A binder for this site on RPC3, a subunit of DNA-directed RNA polymerase III from grasses (Poaceae), faced a mixed chemical surface. Aliphatic and aromatic side chains lay among polar and charged groups, spread across strands, helices and loops. Covering such a surface means shielding hydrocarbon from water while providing partners for any polar groups buried with it.

The target sequence, possibly a single domain of the subunit, was: MVSQHGILLAVSIISDHFGPLVSKVCGCLLRHGALSLHEIVRRLGLSPGQVKNSLLVLIQHNCVQAFSTPRGSGGKTVTVYLAIFDNVLHRLRFSKFLSVVRADIPDQKLFLKDYFRMVG

The starting design, a helical minibinder of 67 residues, was: SDLEDVFIEIIKVLGPEEGMEYREINMEQYKQIAKGASPKEKKKIMEQFKQIVENFLKFVREEAANQ

The predicted pose of the binder on its target:
Amino acid sequence: MVSQHGILLAVSIISDHFGPLVSKVCGCLLRHGALSLHEIVRRLGLSPGQVKNSLLVLIQHNCVQAFSTPRGSGGKTVTVYLAIFDNVLHRLRFSKFLSVVRADIPDQKLFLKDYFRMVG
Amino acid sequence: SDLEDVFIEIIKVLGPEEGMEYREINMEQYKQIAKGASPKEKKKIMEQFKQIVENFLKFVREEAANQ
């Protein structure tokens, strides 16, 4: 299970990068696992359009992946969306890391290499 | 290759604590998505997870090589 601290960090980073709406959608998926569009809308109380746009951003940046599953009524397939926790942290830690490091490191490339190796 | 083989390689790079946690999370997510699926559907979903996990292995290996 993804840790609560990891989820909070990921949500904060996504909010900084993509805004609070996308962050709410990603956080919902990180906490609850794979959900359909309808389930995300129900849990968050956002419009279907807002959720769809947020999912598109997250999919475009490889933070979310869609799956077809037979959980639909009467054995029909439905699309569910899964937040890929490692991709979320990887993409957004690198961006946030740059904002922290810039002023003090004469060889920014070397520092990022050491930091990224440590976090792993 | 098989998904378990990819997890073994990730465990070698990340160590047993972080590597096993990564495996546990991914297997739980697979089980949730594949619940009730036919053998054919389970195979398709497993291949999607294998691609996700292989991409992560590639990333951690690239970061290790830049040492």

All structures and binding outcomes described here were computed, and none was measured. Each trial made one or more replacements in the reference, meaning the best design up to that point.

## Trial 1: Gln48Val

Gln48Val was flagged as a possible loss of predicted affinity. In binder helix 3, Gln48 had hydrogen-bonded to the backbone of target Ala66 and rested against Phe67. Valine is shorter and its side chain cannot make that bond, which may explain why the variant could not be placed reliably.

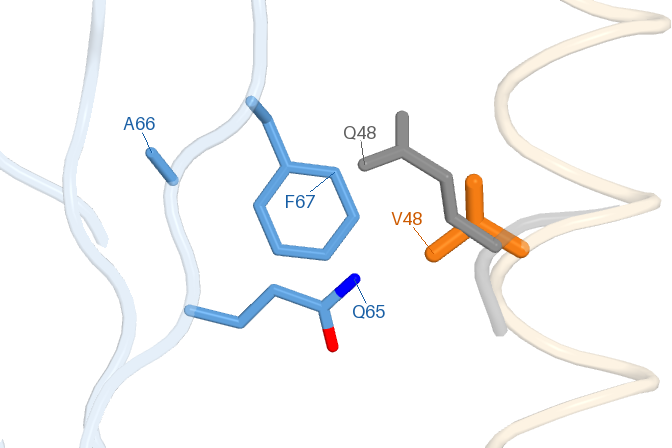
Gln48Val overlaid on the earlier pose, with the old side chain in gray, the new in orange, and target Gln65, Ala66 and Phe67 in blue. Here and below, any dashes link polar atoms that lie close in one sampled model; only those that persist from model to model count as bonds in the text.

## Trial 2: Ile33Phe

The prediction for Ile33Phe was that binding deteriorated. Ile33, in binder helix 2, had nestled among target Ala34, Phe67, Val80 and Leu82, its backbone hydrogen-bonded to Thr69. No dependable pose emerged, perhaps because the ring was too bulky for this space.

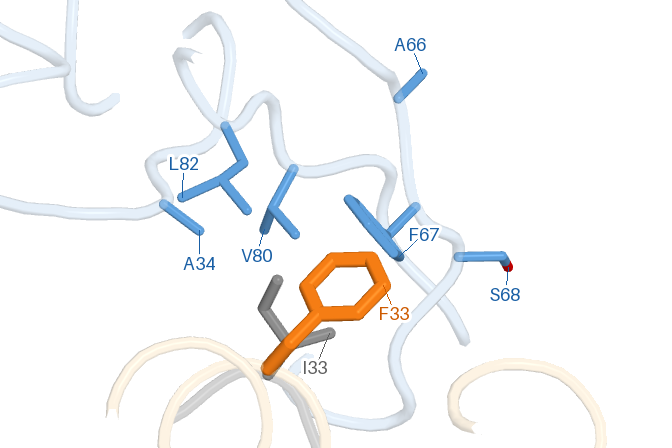
Ile33Phe overlaid on the earlier pose, near target Ala34, Phe67, Val80 and Leu82.

## Trial 3: Ile33Thr

Predicted affinity after Ile33Thr stood below that of the reference, and the binding geometry was uncertain. Threonine branches like isoleucine but is smaller and polar. Together with the phenylalanine result, this suggested that the nonpolar patch needed a hydrophobic partner of intermediate size.

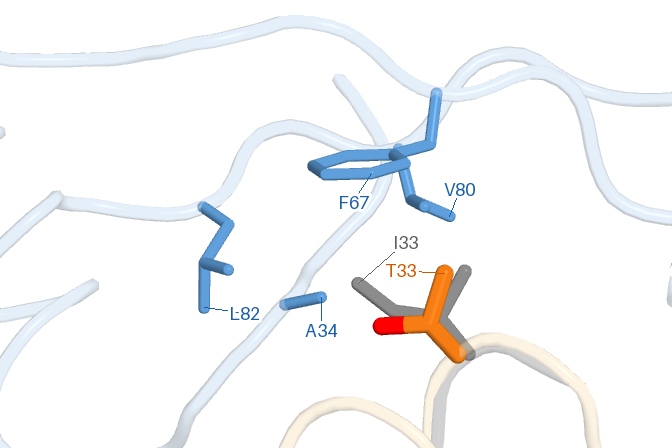
Ile33Thr overlaid on the earlier pose, beside target Ala34, Phe67, Val80 and Leu82.

## Trial 4: Ile52Phe

Ile52Phe was predicted to weaken binding. Ile52, in binder helix 3, had lain against target Gln65 and Ile84. A rigid aromatic ring may have crowded them, although the variant gave no trustworthy pose in which to check this.

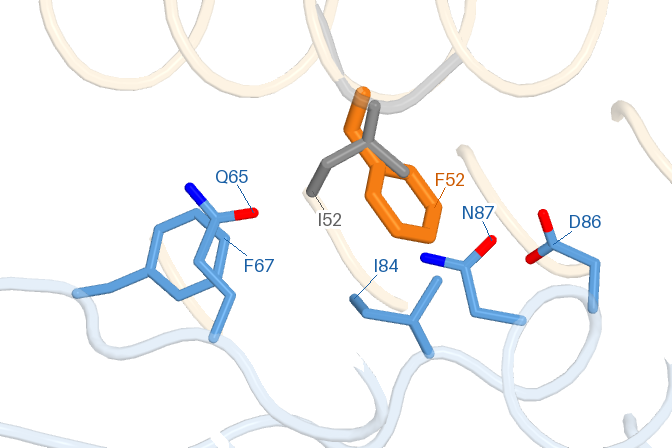
Ile52Phe overlaid on the earlier pose, near target Gln65, Phe67 and Ile84.

## Trial 5: Glu21Ile/Phe59Gln

The Glu21Ile/Phe59Gln variant gave a predicted affinity loss. Binder Glu21, in helix 2, had made no persistent contact, whereas Phe59, in helix 3, had leaned on target His90. Losing that aromatic contact was a plausible cause, but the pose was unresolved and this trial could not separate the replacements.

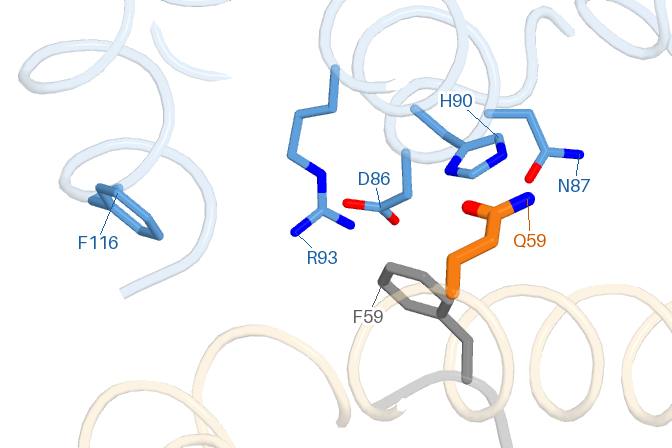
Phe59Gln with target Asp86, Asn87, His90, Arg93 and Phe116.

## Trial 6: Gln32Glu/Glu63Ala

As far as predicted binding went, Gln32Glu/Glu63Ala was neutral, and it was not retained. Position 32 of binder helix 2 traded hydrogen bonds with target Ala34 and Arg71 for a salt bridge to Arg71, while position 63 of helix 3 stayed unengaged. The binder also shifted, parting its Ile33 from target Val80, so gains and losses may have cancelled.

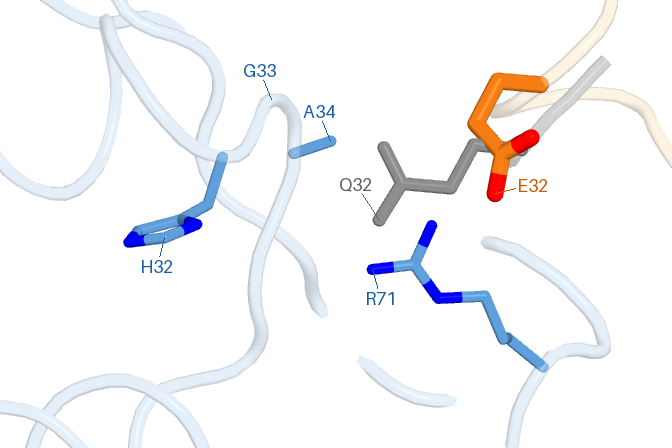
Gln32Glu with target His32, Gly33, Ala34 and Arg71.

## Trial 7: Glu41Gln/Glu63Ala

Glu41Gln/Glu63Ala registered as a possible gain in predicted affinity and became the reference. In binder helix 3, Gln41 met target Pro70 as glutamate had, and the formerly unengaged position 63 just grazed target Leu98 and Gln108. These contacts explained little. Removing negative charge may have helped, but neither replacement could be credited alone.

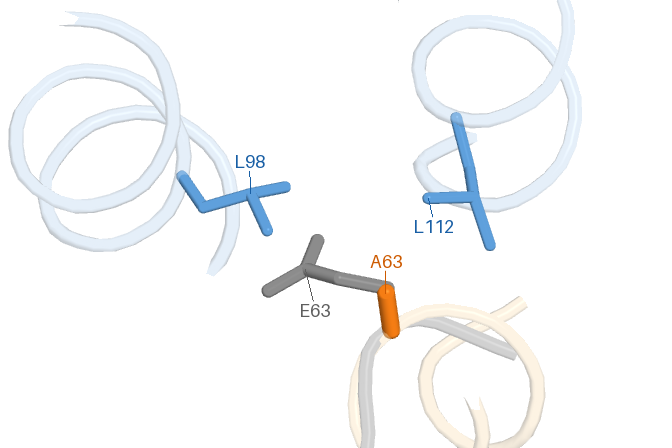
Glu63Ala near target Leu98 and Leu112, with the old binder overlaid on the new pose.

## Trial 8: Val60Ile

With Val60Ile, computed binding held steady, and the reference was kept. Val60, in binder helix 3, had only brushed target Leu112, and isoleucine found no lasting partner. A hydrogen bond appeared between binder Tyr22 and target Asp86 without evident benefit.

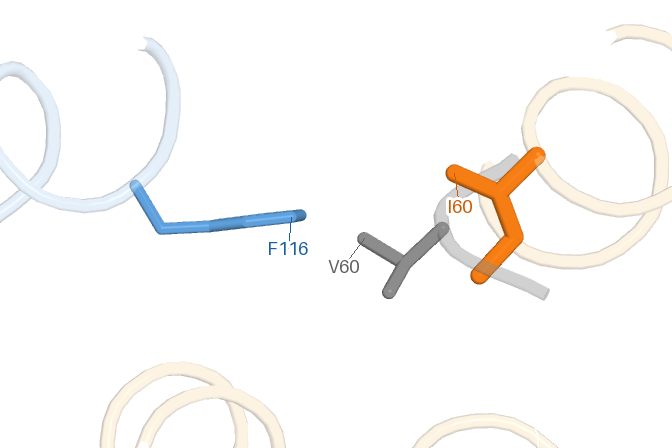
Val60Ile with target Phe116.

## Trial 9: Ala64Val

Predicted affinity after Ala64Val stood about level with that of the reference, so alanine stayed. Near the end of binder helix 3, valine skimmed target Gln108 where alanine had made no regular contact, probably burying too little surface to matter. Binder Tyr22 again bonded to target Asp86.

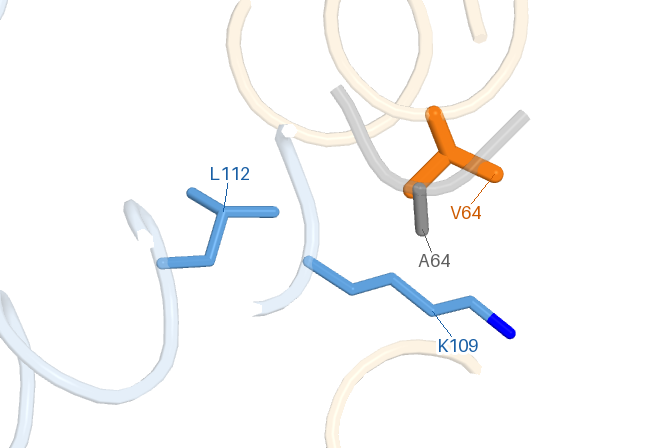
Ala64Val with target Lys109 and Leu112.

## Trial 10: Asn26Arg

Asn26Arg improved predicted binding and was carried forward. Asn26, in binder helix 2, had lacked a stable partner, but the longer, positively charged arginine formed a salt bridge with target Asp86. Elsewhere, binder Tyr22 and Asn55 hydrogen-bonded to target Asp86 and Asn87, respectively, and binder Ala63 settled against target Gln108. Since the Tyr22 bond had also arisen in neutral variants, the salt bridge seemed the likelier source of the gain.

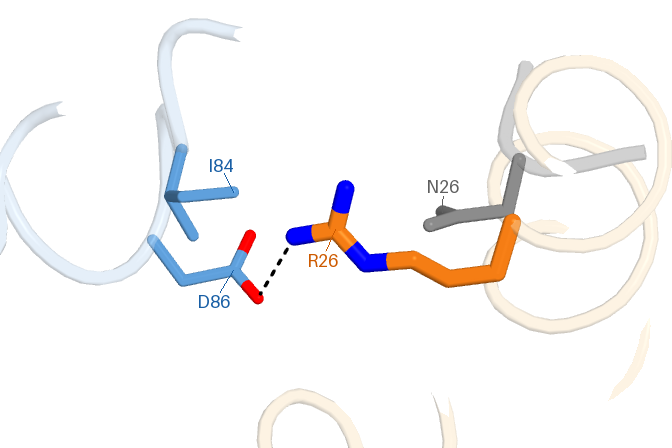
Asn26Arg with target Ile84 and Asp86.

## Trial 11: Ile25Phe

The Ile25Phe variant yielded a predicted affinity gain and became the reference. In the preceding design, Ile25 of binder helix 2 had touched target Val119, whereas phenylalanine reached Met1 and Val2 as well. The broader ring presumably covered enough nonpolar surface to outweigh the lost contact between binder Ala63 and target Gln108.

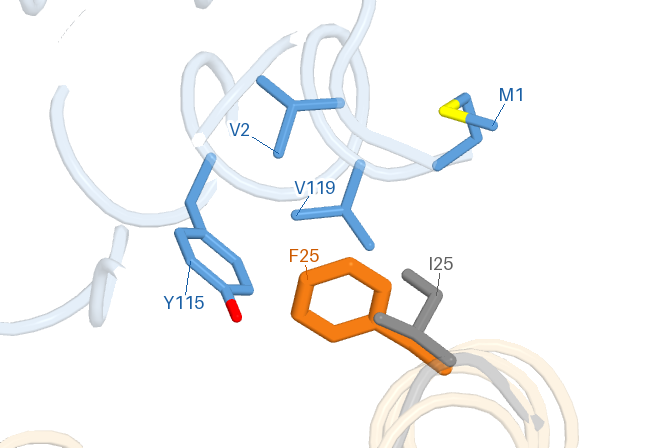
Ile25Phe with target Met1, Val2, Tyr115 and Val119.

## Trial 12: Glu47Gln

In terms of modelled binding, Glu47Gln was neutral, and it was set aside. Neither side chain at this position in binder helix 3 engaged the target consistently. An added contact between binder Leu14 and target Leu112 made no clear difference.

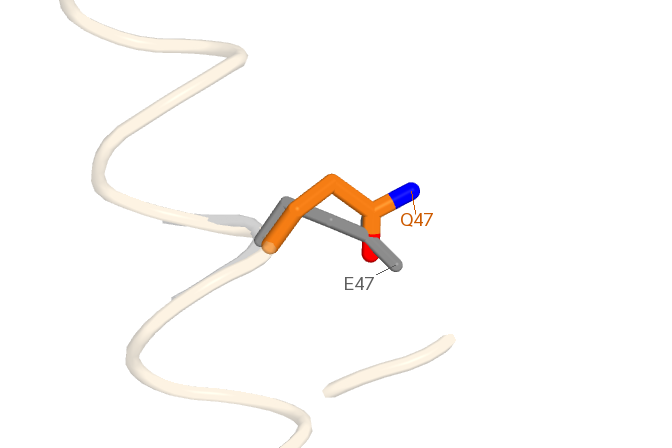
Glu47Gln, with no target residue near enough to be drawn.

## Trial 13: Arg26Tyr

Arg26Tyr was flagged for a large loss of predicted affinity. The salt bridge gave way to glancing contacts along target residues Leu82 to Asp86. The binder moved, and its Glu18, Tyr22 and Phe25 lost their respective interactions with target Phe116, Asp86 and Val119. An uncharged ring apparently could not substitute for arginine's flexible reach and charge.

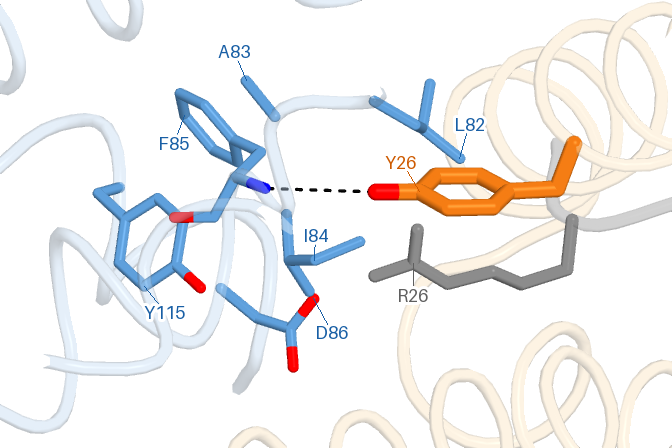
Arg26Tyr with target Leu82, Ala83, Ile84, Phe85, Asp86 and Tyr115.

## Trial 14: Phe59Gln

For Phe59Gln alone, the computed result was that binding deteriorated. Binder Phe59 had by now lain against target His90, Phe111 and Leu112. Glutamine kept the His90 contact and hydrogen-bonded to Asn87, but this seemingly did not repay the lost hydrophobic packing.

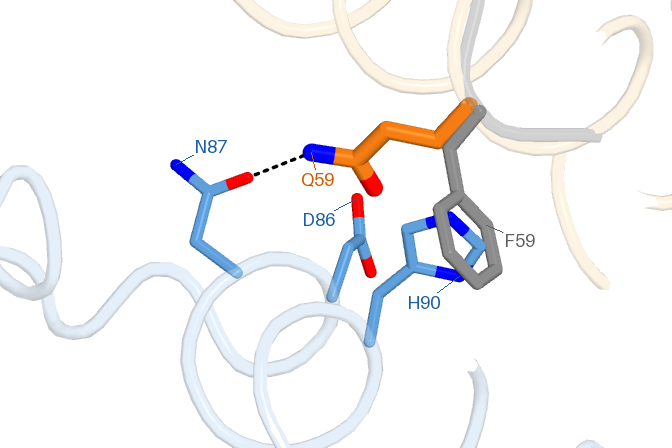
Phe59Gln near target Asp86, Asn87 and His90, with the old binder overlaid on the new pose.

## Trial 15: Gln29Phe/Phe59Trp

Predicted affinity after Gln29Phe/Phe59Trp fell far below that of the reference, and no credible pose remained. Gln29, in binder helix 2, had rested on target Leu82, and binder Phe59 on target His90, Phe111 and Leu112. Either enlarged side chain might have disrupted the fit.

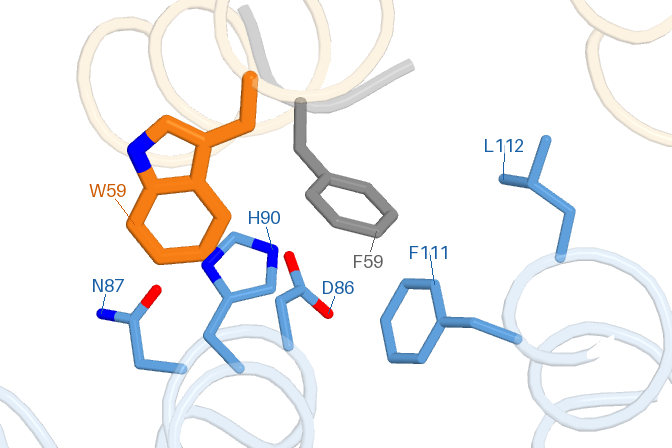
Phe59Trp overlaid on the earlier pose, near target His90, Phe111 and Leu112.

## Trial 16: Lys43Ala

Lys43Ala had no appreciable effect on predicted binding and was not adopted. Neither lysine nor alanine at this position in binder helix 3 held a target contact, which probably accounted for the tolerance. The backbone of binder Gln32 regained a hydrogen bond to target Arg71.

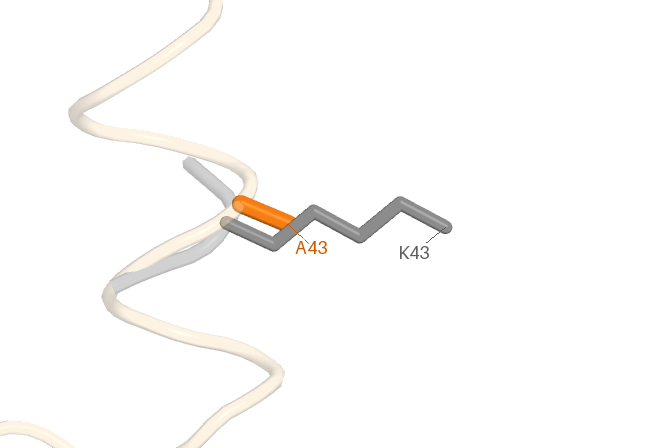
Lys43Ala, with no target residue close enough to appear.

## Trial 17: Gln29Leu

The Gln29Leu variant showed a large predicted affinity loss and could not be positioned with confidence. Leucine might have seemed a natural partner for target Leu82, so glutamine's contact with that residue did not explain the result. Its polar amide or unbranched stem may have mattered.

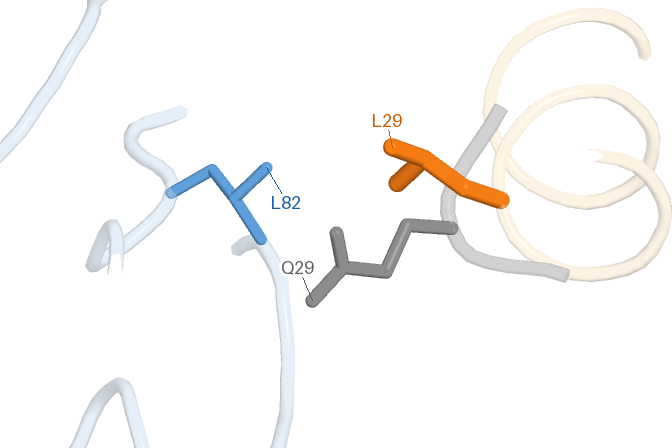
Gln29Leu overlaid on the earlier pose, beside target Leu82.

## The resulting design

The best design, from trial 11, carried Ile25Phe/Asn26Arg/Glu41Gln/Glu63Ala. Its interface was modelled with confidence, and its predicted binding was far better than that of the starting design.

Its sequence was: SDLEDVFIEIIKVLGPEEGMEYREFRMEQYKQIAKGASPKQKKKIMEQFKQIVENFLKFVREAAANQ

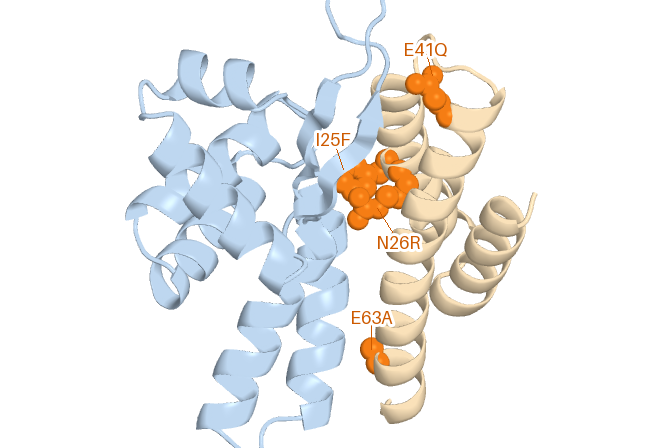
The final complex, with the target in pale blue, the binder in pale orange, and side chains that differ from the start as orange spheres.

On binder helix 2, the predictions favored an aromatic ring at position 25, against target Met1, Val2 and Val119, and a long cationic side chain at 26, paired with target Asp86 alongside binder Tyr22. They preferred glutamine at 29 and a medium-sized hydrophobe, isoleucine, at 33, over the target strands bearing Phe67 and Leu82.

On binder helix 3, they favored a hydrogen-bonding glutamine at 48, facing the backbone of target Ala66, isoleucine at 52, against Gln65 and Ile84, and phenylalanine at 59, against His90, Phe111 and Leu112. Binder Gln41 and Ala63 were supported only as a pair, while the replacements tried at 43, 47, 60 and 64 mattered little. The predictions argued against aromatic bulk at binder positions 26, 33 and 52, polar substitutes at 33 and 59, and exchanging glutamine for an aliphatic side chain at 29 or 48.